Target (probable chemoreceptor glutamine deamidase CheD from Acidobacteriaceae, possibly a single domain): MADSDRSTSEIYVQPGESHLVEGPAILRTLLGSCVGITFLVPRLEIGALCHPMLPRCPADKVRTIDVHAGRRYVDFAIREMARRLDSHGATRVETIVKIFGGNDVLSVNSDACRPTVGMLNRDSAIRVLEEEGYSISASCLGRSTGMHLTFHTQTGEVLVRRLDTSGSLTPQKALPDIRRHGRTR

Starting design (65-residue minibinder): MKAFIIARNGKKEIEFEEEISDEEAFEIRKSGEMSEELKERIRKKLEKYFPAEVNVYVILEEKRF

The site lay mainly on the target's β-strands. The binder paired its backbone along the stretch from target Val158 to Leu169, while its side chains reached Tyr12, His148, Arg161 and a largely hydrophobic patch around Phe100. All structures and binding effects here are model predictions, and experiments might show otherwise.

## Mutant 1: E15Q and V56D

Binder Glu15 formed a salt bridge with target Arg161, and Val56 paired with the backbone of target Gly167 while resting against Leu169. With both edits in place, the binder was predicted to underperform the starting design by a wide margin. No reliable pose emerged. Placing a carboxylate against a leucine was probably costly, although the lost charge at position 15 may have contributed.

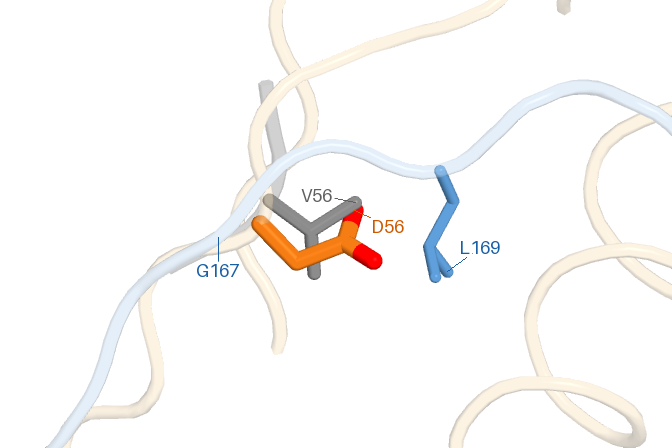
V56D overlaid on the earlier pose near target Gly167 and Leu169, with the old side chain gray, the new one orange and target residues blue. Throughout, dashed lines are the polar contacts of just the one model drawn; the text counts only contacts that most of the models share.

## Mutant 2: E15M and V58T

Binder Glu15 bridged to target Arg161, and Val58, in the third strand, made backbone hydrogen bonds with target Asp164 and Thr165. Predicted affinity stayed about the same. Met15 lay against target Arg28 and His148, and Thr58 kept only the Asp164 bond. The salt bridge appeared dispensable, perhaps because binder Phe4 now packed against target His148, Arg161 and Leu163. The starting design remained the running best.

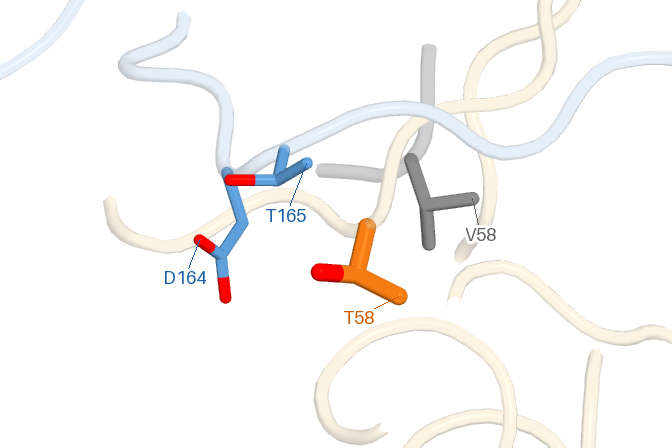
V58T beside target Asp164 and Thr165.

## Mutant 3: E13D and F65W

Binder Glu13 touched target Tyr12 and hydrogen-bonded to His148. The terminal Phe65 nestled among target Phe100, Ala138, Ser139, Cys140 and Val160. Under these edits, computed affinity moved sharply downward, and the complex could not be modelled with confidence. Tryptophan may have been too large for the patch, or aspartate too short to reach the histidine.

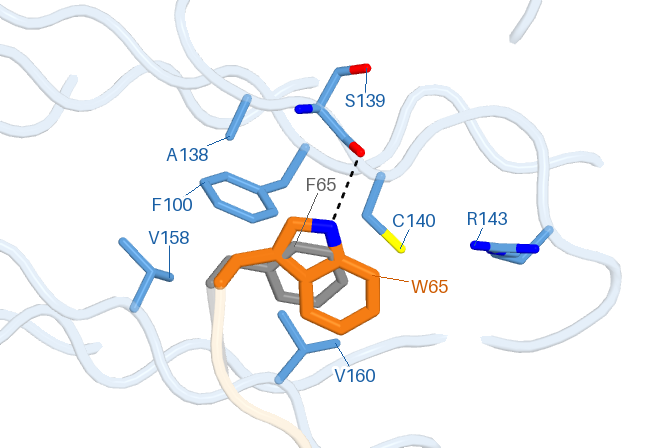
F65W among target Phe100, Ala138, Cys140 and Val160.

## Mutant 4: K11R and M34F

Both edits fell in binder loops, where Lys11 had no steady contact and Met34 only grazed target Thr165. Predicted affinity turned out higher, and this mutant became the running best. Arg11 hydrogen-bonded to target Gln14 and the Tyr12 backbone and formed a salt bridge with Glu17, while Phe34 packed against Thr165. A guanidinium group can engage several partners at once, which plausibly suited this polar surface.

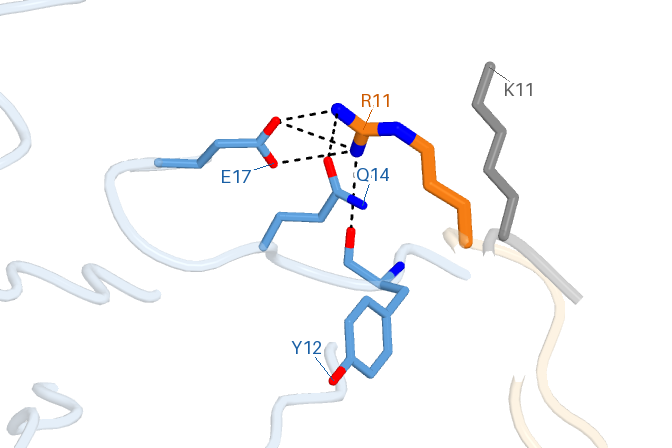
K11R with target Tyr12, Gln14 and Glu17.

## Mutant 5: E13H and K63R

Binder Glu13 contacted target Tyr12 and His148 and now also bridged to Arg28. Lys63 paired through its backbone with target Val160. The model rated this mutant a much worse binder and gave no dependable pose. Histidine removed the negative charge facing Arg28, a likely penalty, but its effect could not be separated from that of K63R.

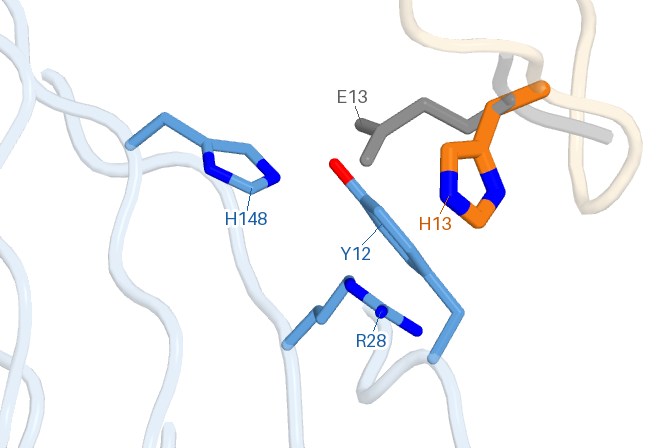
E13H near target Tyr12, Arg28 and His148.

## Mutant 6: G10E and E53A

In the binder's loops, Gly10 brushed target Tyr12 and Gln14, and Glu53 hydrogen-bonded to target Ser168. The edits left a binder predicted to be weaker. Ala53 touched target Thr170 instead, and Glu10 found no steady partner. Neighbouring binder Arg11 lost its Glu17 salt bridge and Tyr12 backbone bond, suggesting that replacing the flexible glycine had disturbed the loop.

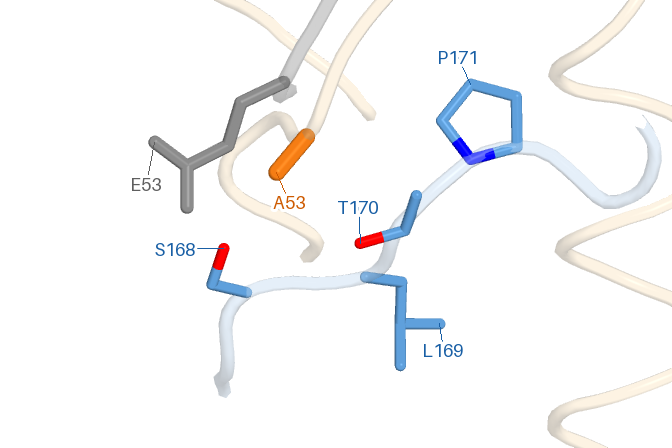
E53A beside target Ser168, Leu169, Thr170 and Pro171.

## Mutant 7: R8F and L46Y

Binder Arg8, in the first strand, lay against target Tyr12 and hydrogen-bonded to it. Leu46, in the second helix, touched target Pro171. With these edits, the binder fell far short of the running best in the predictions, and its placement was uncertain. Phenylalanine could not supply the hydrogen bond, and the bulkier tyrosine may have crowded the helix.

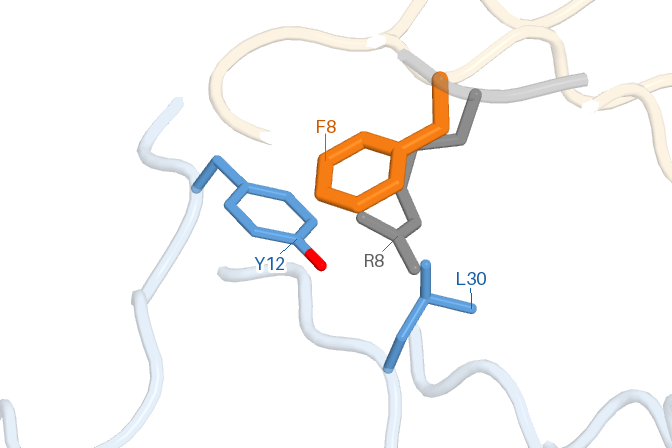
R8F near target Tyr12 and Leu30.

## Mutant 8: P51S and K63E

Binder Pro51 made marginal loop contact with target Pro171, and Lys63 held the backbone of target Val160. Predicted affinity went up, and both edits were carried forward. Ser51 remained peripheral, whereas Glu63 kept the backbone bond and added a salt bridge with target Arg162. Charge reversal beside this arginine-rich strand was the likelier cause, though it was not tested alone.

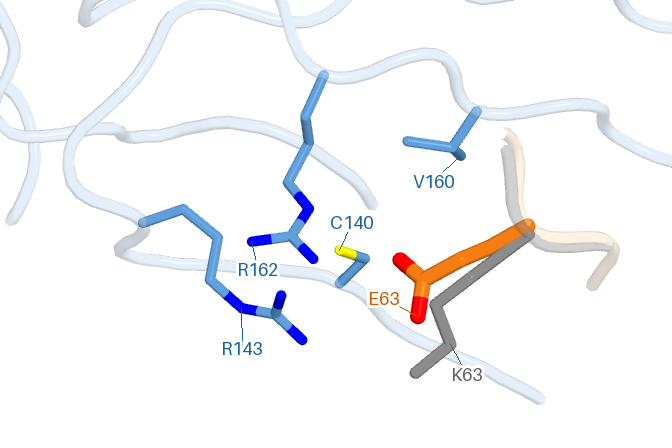
K63E with target Cys140, Arg143, Val160 and Arg162.

## Mutant 9: R8S and E62R

Binder Arg8 engaged target Tyr12, and Glu62, in the fourth strand, bridged to target Arg161. Modelled affinity moved steeply downward, with no credible pose. Serine was probably too short to replace the arginine's contacts, and Arg62 would have set one positive charge against another.

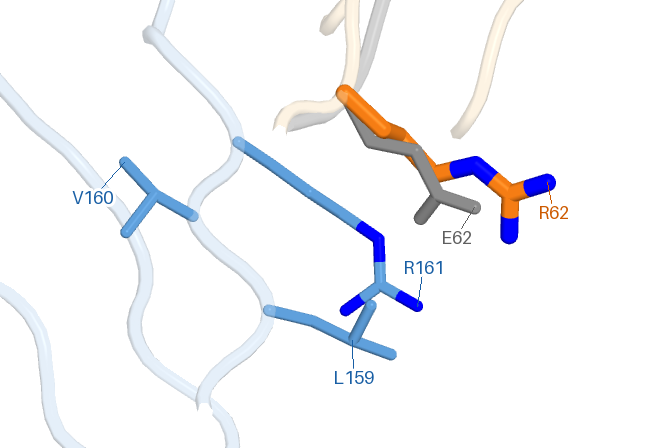
E62R near target Leu159, Val160 and Arg161.

## Mutant 10: R43E and F50L

Binder Arg43 extended from the second helix over target Leu169 and Thr170, while Phe50 skimmed target Pro171. Computed affinity turned out much lower. Neither new residue held a steady contact, and binder Glu47 lost touch with target Gln172. Arginine's long side chain had probably provided packing that the shorter glutamate could not.

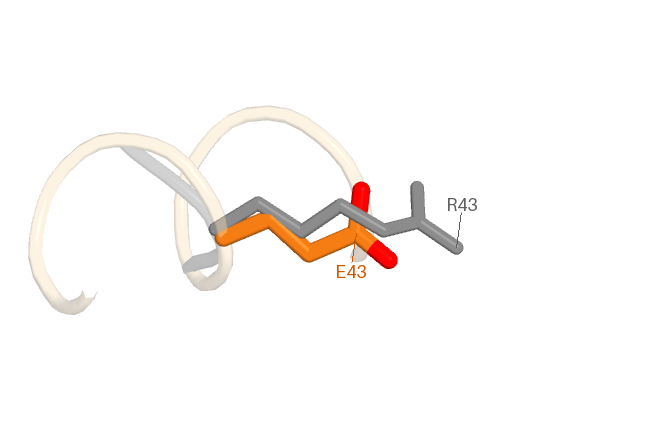
R43E, with the old binder overlaid on the new pose and no target residue near enough to draw.

## Mutant 11: E15R and E62D

Binder Glu15 and Glu62 both formed salt bridges with target Arg161. The prediction was for a far poorer binder. Asp62 retained its bridge, but Arg15, despite pairing with target Glu10, sat close to the like charge of target Arg28. That repulsion was a plausible cause, along with the loss of the bridge from binder Glu63 to target Arg162.

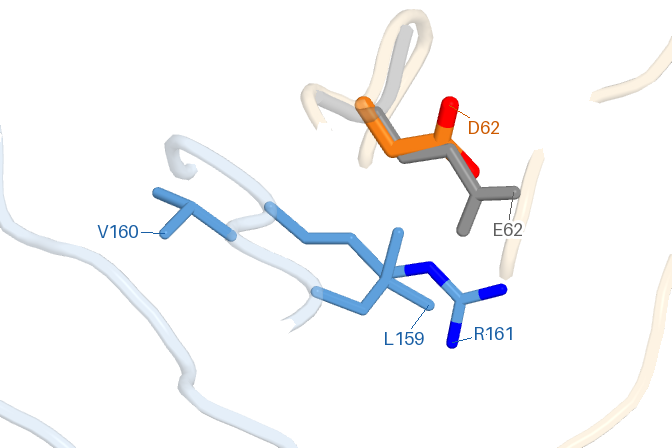
E62D beside target Leu159, Val160 and Arg161.

## Mutant 12: E15R and V58N

Binder Glu15 paired with target Arg161, and Val58 bonded to the backbone of target Asp164 and Thr165. The edits left the binder much weaker by prediction. Arg15 again approached target Arg28, and Asn58 kept only the Asp164 bond. Threonine had been tolerated with the same loss, which pointed toward Arg15, although asparagine also suits β-strands less well.

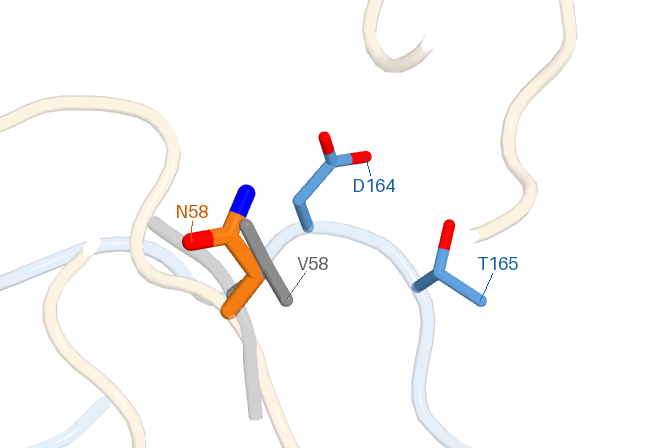
V58N beside target Asp164 and Thr165.

## Mutant 13: E62K and F65V

Binder Glu62 bridged to target Arg161, and Phe65 filled the patch around target Phe100. With both replaced, the binder was predicted to trail the running best by far. Lys62 placed a positive charge near Arg161. Val65 kept its backbone bonds and touched target Phe100 and Val160, but no longer reached Ala138, Ser139 or Cys140. Repulsion and an underfilled patch could each have contributed.

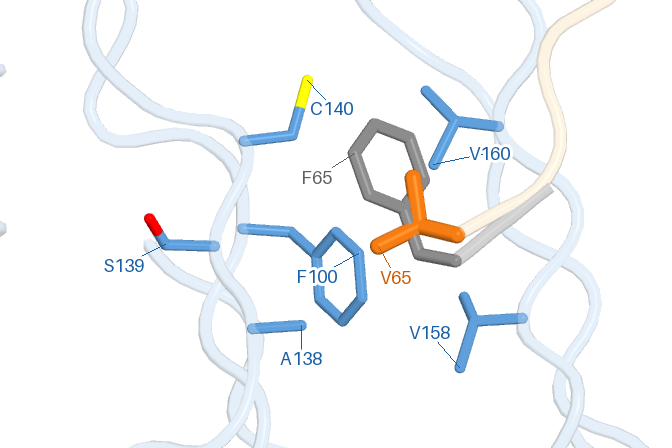
F65V among target Phe100, Ala138, Ser139, Cys140 and Val160.

## Mutant 14: F4T and I59A

Binder Phe4, in the first strand, grazed target Arg161, and Ile59, in the third, covered target Arg161, Arg162 and Leu163. Predicted affinity rose, making this the running best. Thr4 and Ala59 both packed against Arg161. Binder Glu61 gained a backbone bond with target Arg162, while Glu63 lost its bridge to that residue. The smaller side chains may have let the strands settle closer together.

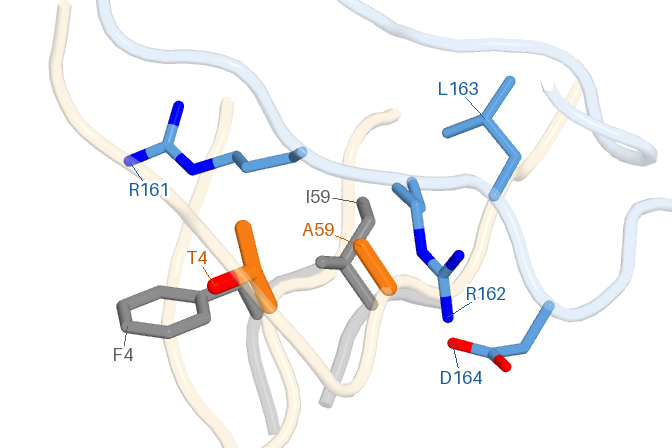
I59A and F4T near target Arg161, Arg162, Leu163 and Asp164.

## Mutant 15: E15D and R29Q

Binder Glu15 bridged to target Arg161, and Arg29, in the first helix, lay at the fringe of target Asp164. Computed affinity barely moved, and the edits were not retained. Asp15 preserved the salt bridge and Gln29 stayed marginal, so the shorter acid appeared sufficient.

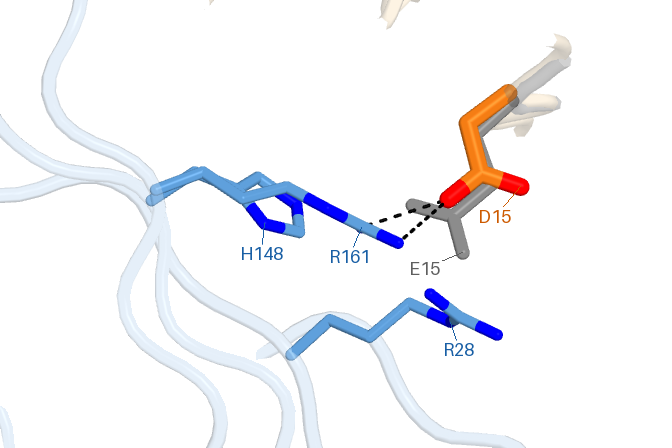
E15D with target Arg28, His148 and Arg161.

## Mutant 16: E33R and F34M

Binder Glu33 brushed target Thr165, and the adjacent Phe34 rested on target Thr165 and Ser166. Predicted affinity turned out essentially unchanged, so the running best stood. Both new residues only grazed Thr165. The aromatic ring thus seemed to add little, hinting that K11R had mattered more in mutant 4.

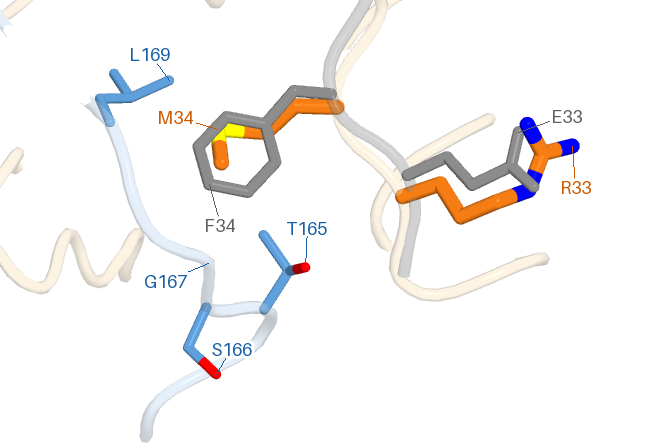
F34M and E33R near target Thr165, Ser166, Gly167 and Leu169.

## Mutant 17: I14V and K44R

Neither binder Ile14, in the second strand, nor Lys44, in the second helix, had a steady target contact. The model indicated a roughly neutral change, which was not carried forward. Val14 and Arg44 likewise made no lasting contact, as might be expected for conservative edits outside the interface.

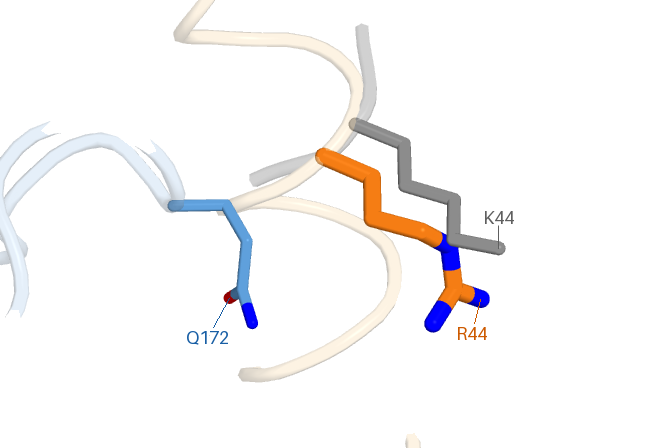
K44R near target Gln172.

## Mutant 18: F34M and A52G

Binder Phe34 lay against target Thr165 and Ser166, and loop residue Ala52 lightly touched target Leu169 and Pro171. The edits left a predicted binder about as good as the running best and were not kept. Met34 and Gly52 made only glancing contacts, again suggesting that position 34 was permissive.

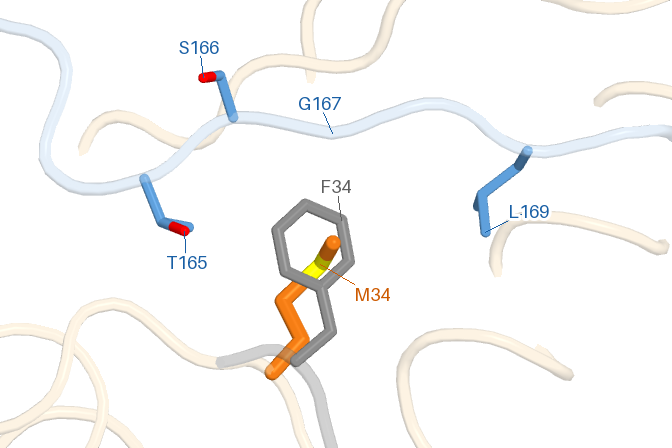
F34M beside target Thr165, Ser166, Gly167 and Leu169.

## Best design

Mutant 14 was the best overall, carrying F4T, K11R, M34F, P51S, I59A and K63E. It was predicted to bind far better than the starting design, with a confidently modelled interface in which binder Glu61 bridged to target Arg162 and Glu63 to target Arg143.

Final sequence: MKATIIARNGRKEIEFEEEISDEEAFEIRKSGEFSEELKERIRKKLEKYFSAEVNVYVALEEERF

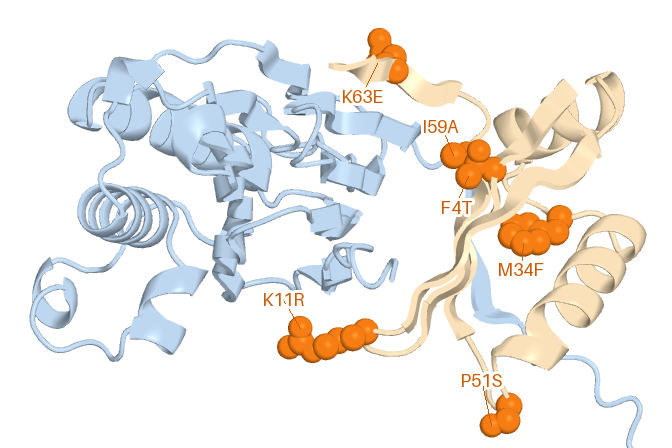
The whole final complex, with the target pale blue, the binder pale orange and side chains differing from the start as orange spheres.

## What the target favored

The predictions favored backbone pairing from binder residues 54–65 along target Val158 to Leu169, with acidic side chains at binder positions 61–63 facing the target's arginines. They also favored Phe65 in the Phe100 patch, Val56 and Arg43 against target Leu169, and small residues at positions 4 and 59 beside target Arg161. Around target Tyr12, the preferred binder residues were Arg8, Arg11 in a loop retaining Gly10, and Glu13 facing target Arg28 and His148. Positions 14, 29, 33, 34, 44 and 52 tolerated the replacements tried.

Because edits came in pairs, these assignments remain inferences. The predictions argued against positive charge at binder positions 15 and 62, acids at 43 and 56, replacing Arg8 or Glu13, and making residue 65 either larger or smaller than phenylalanine.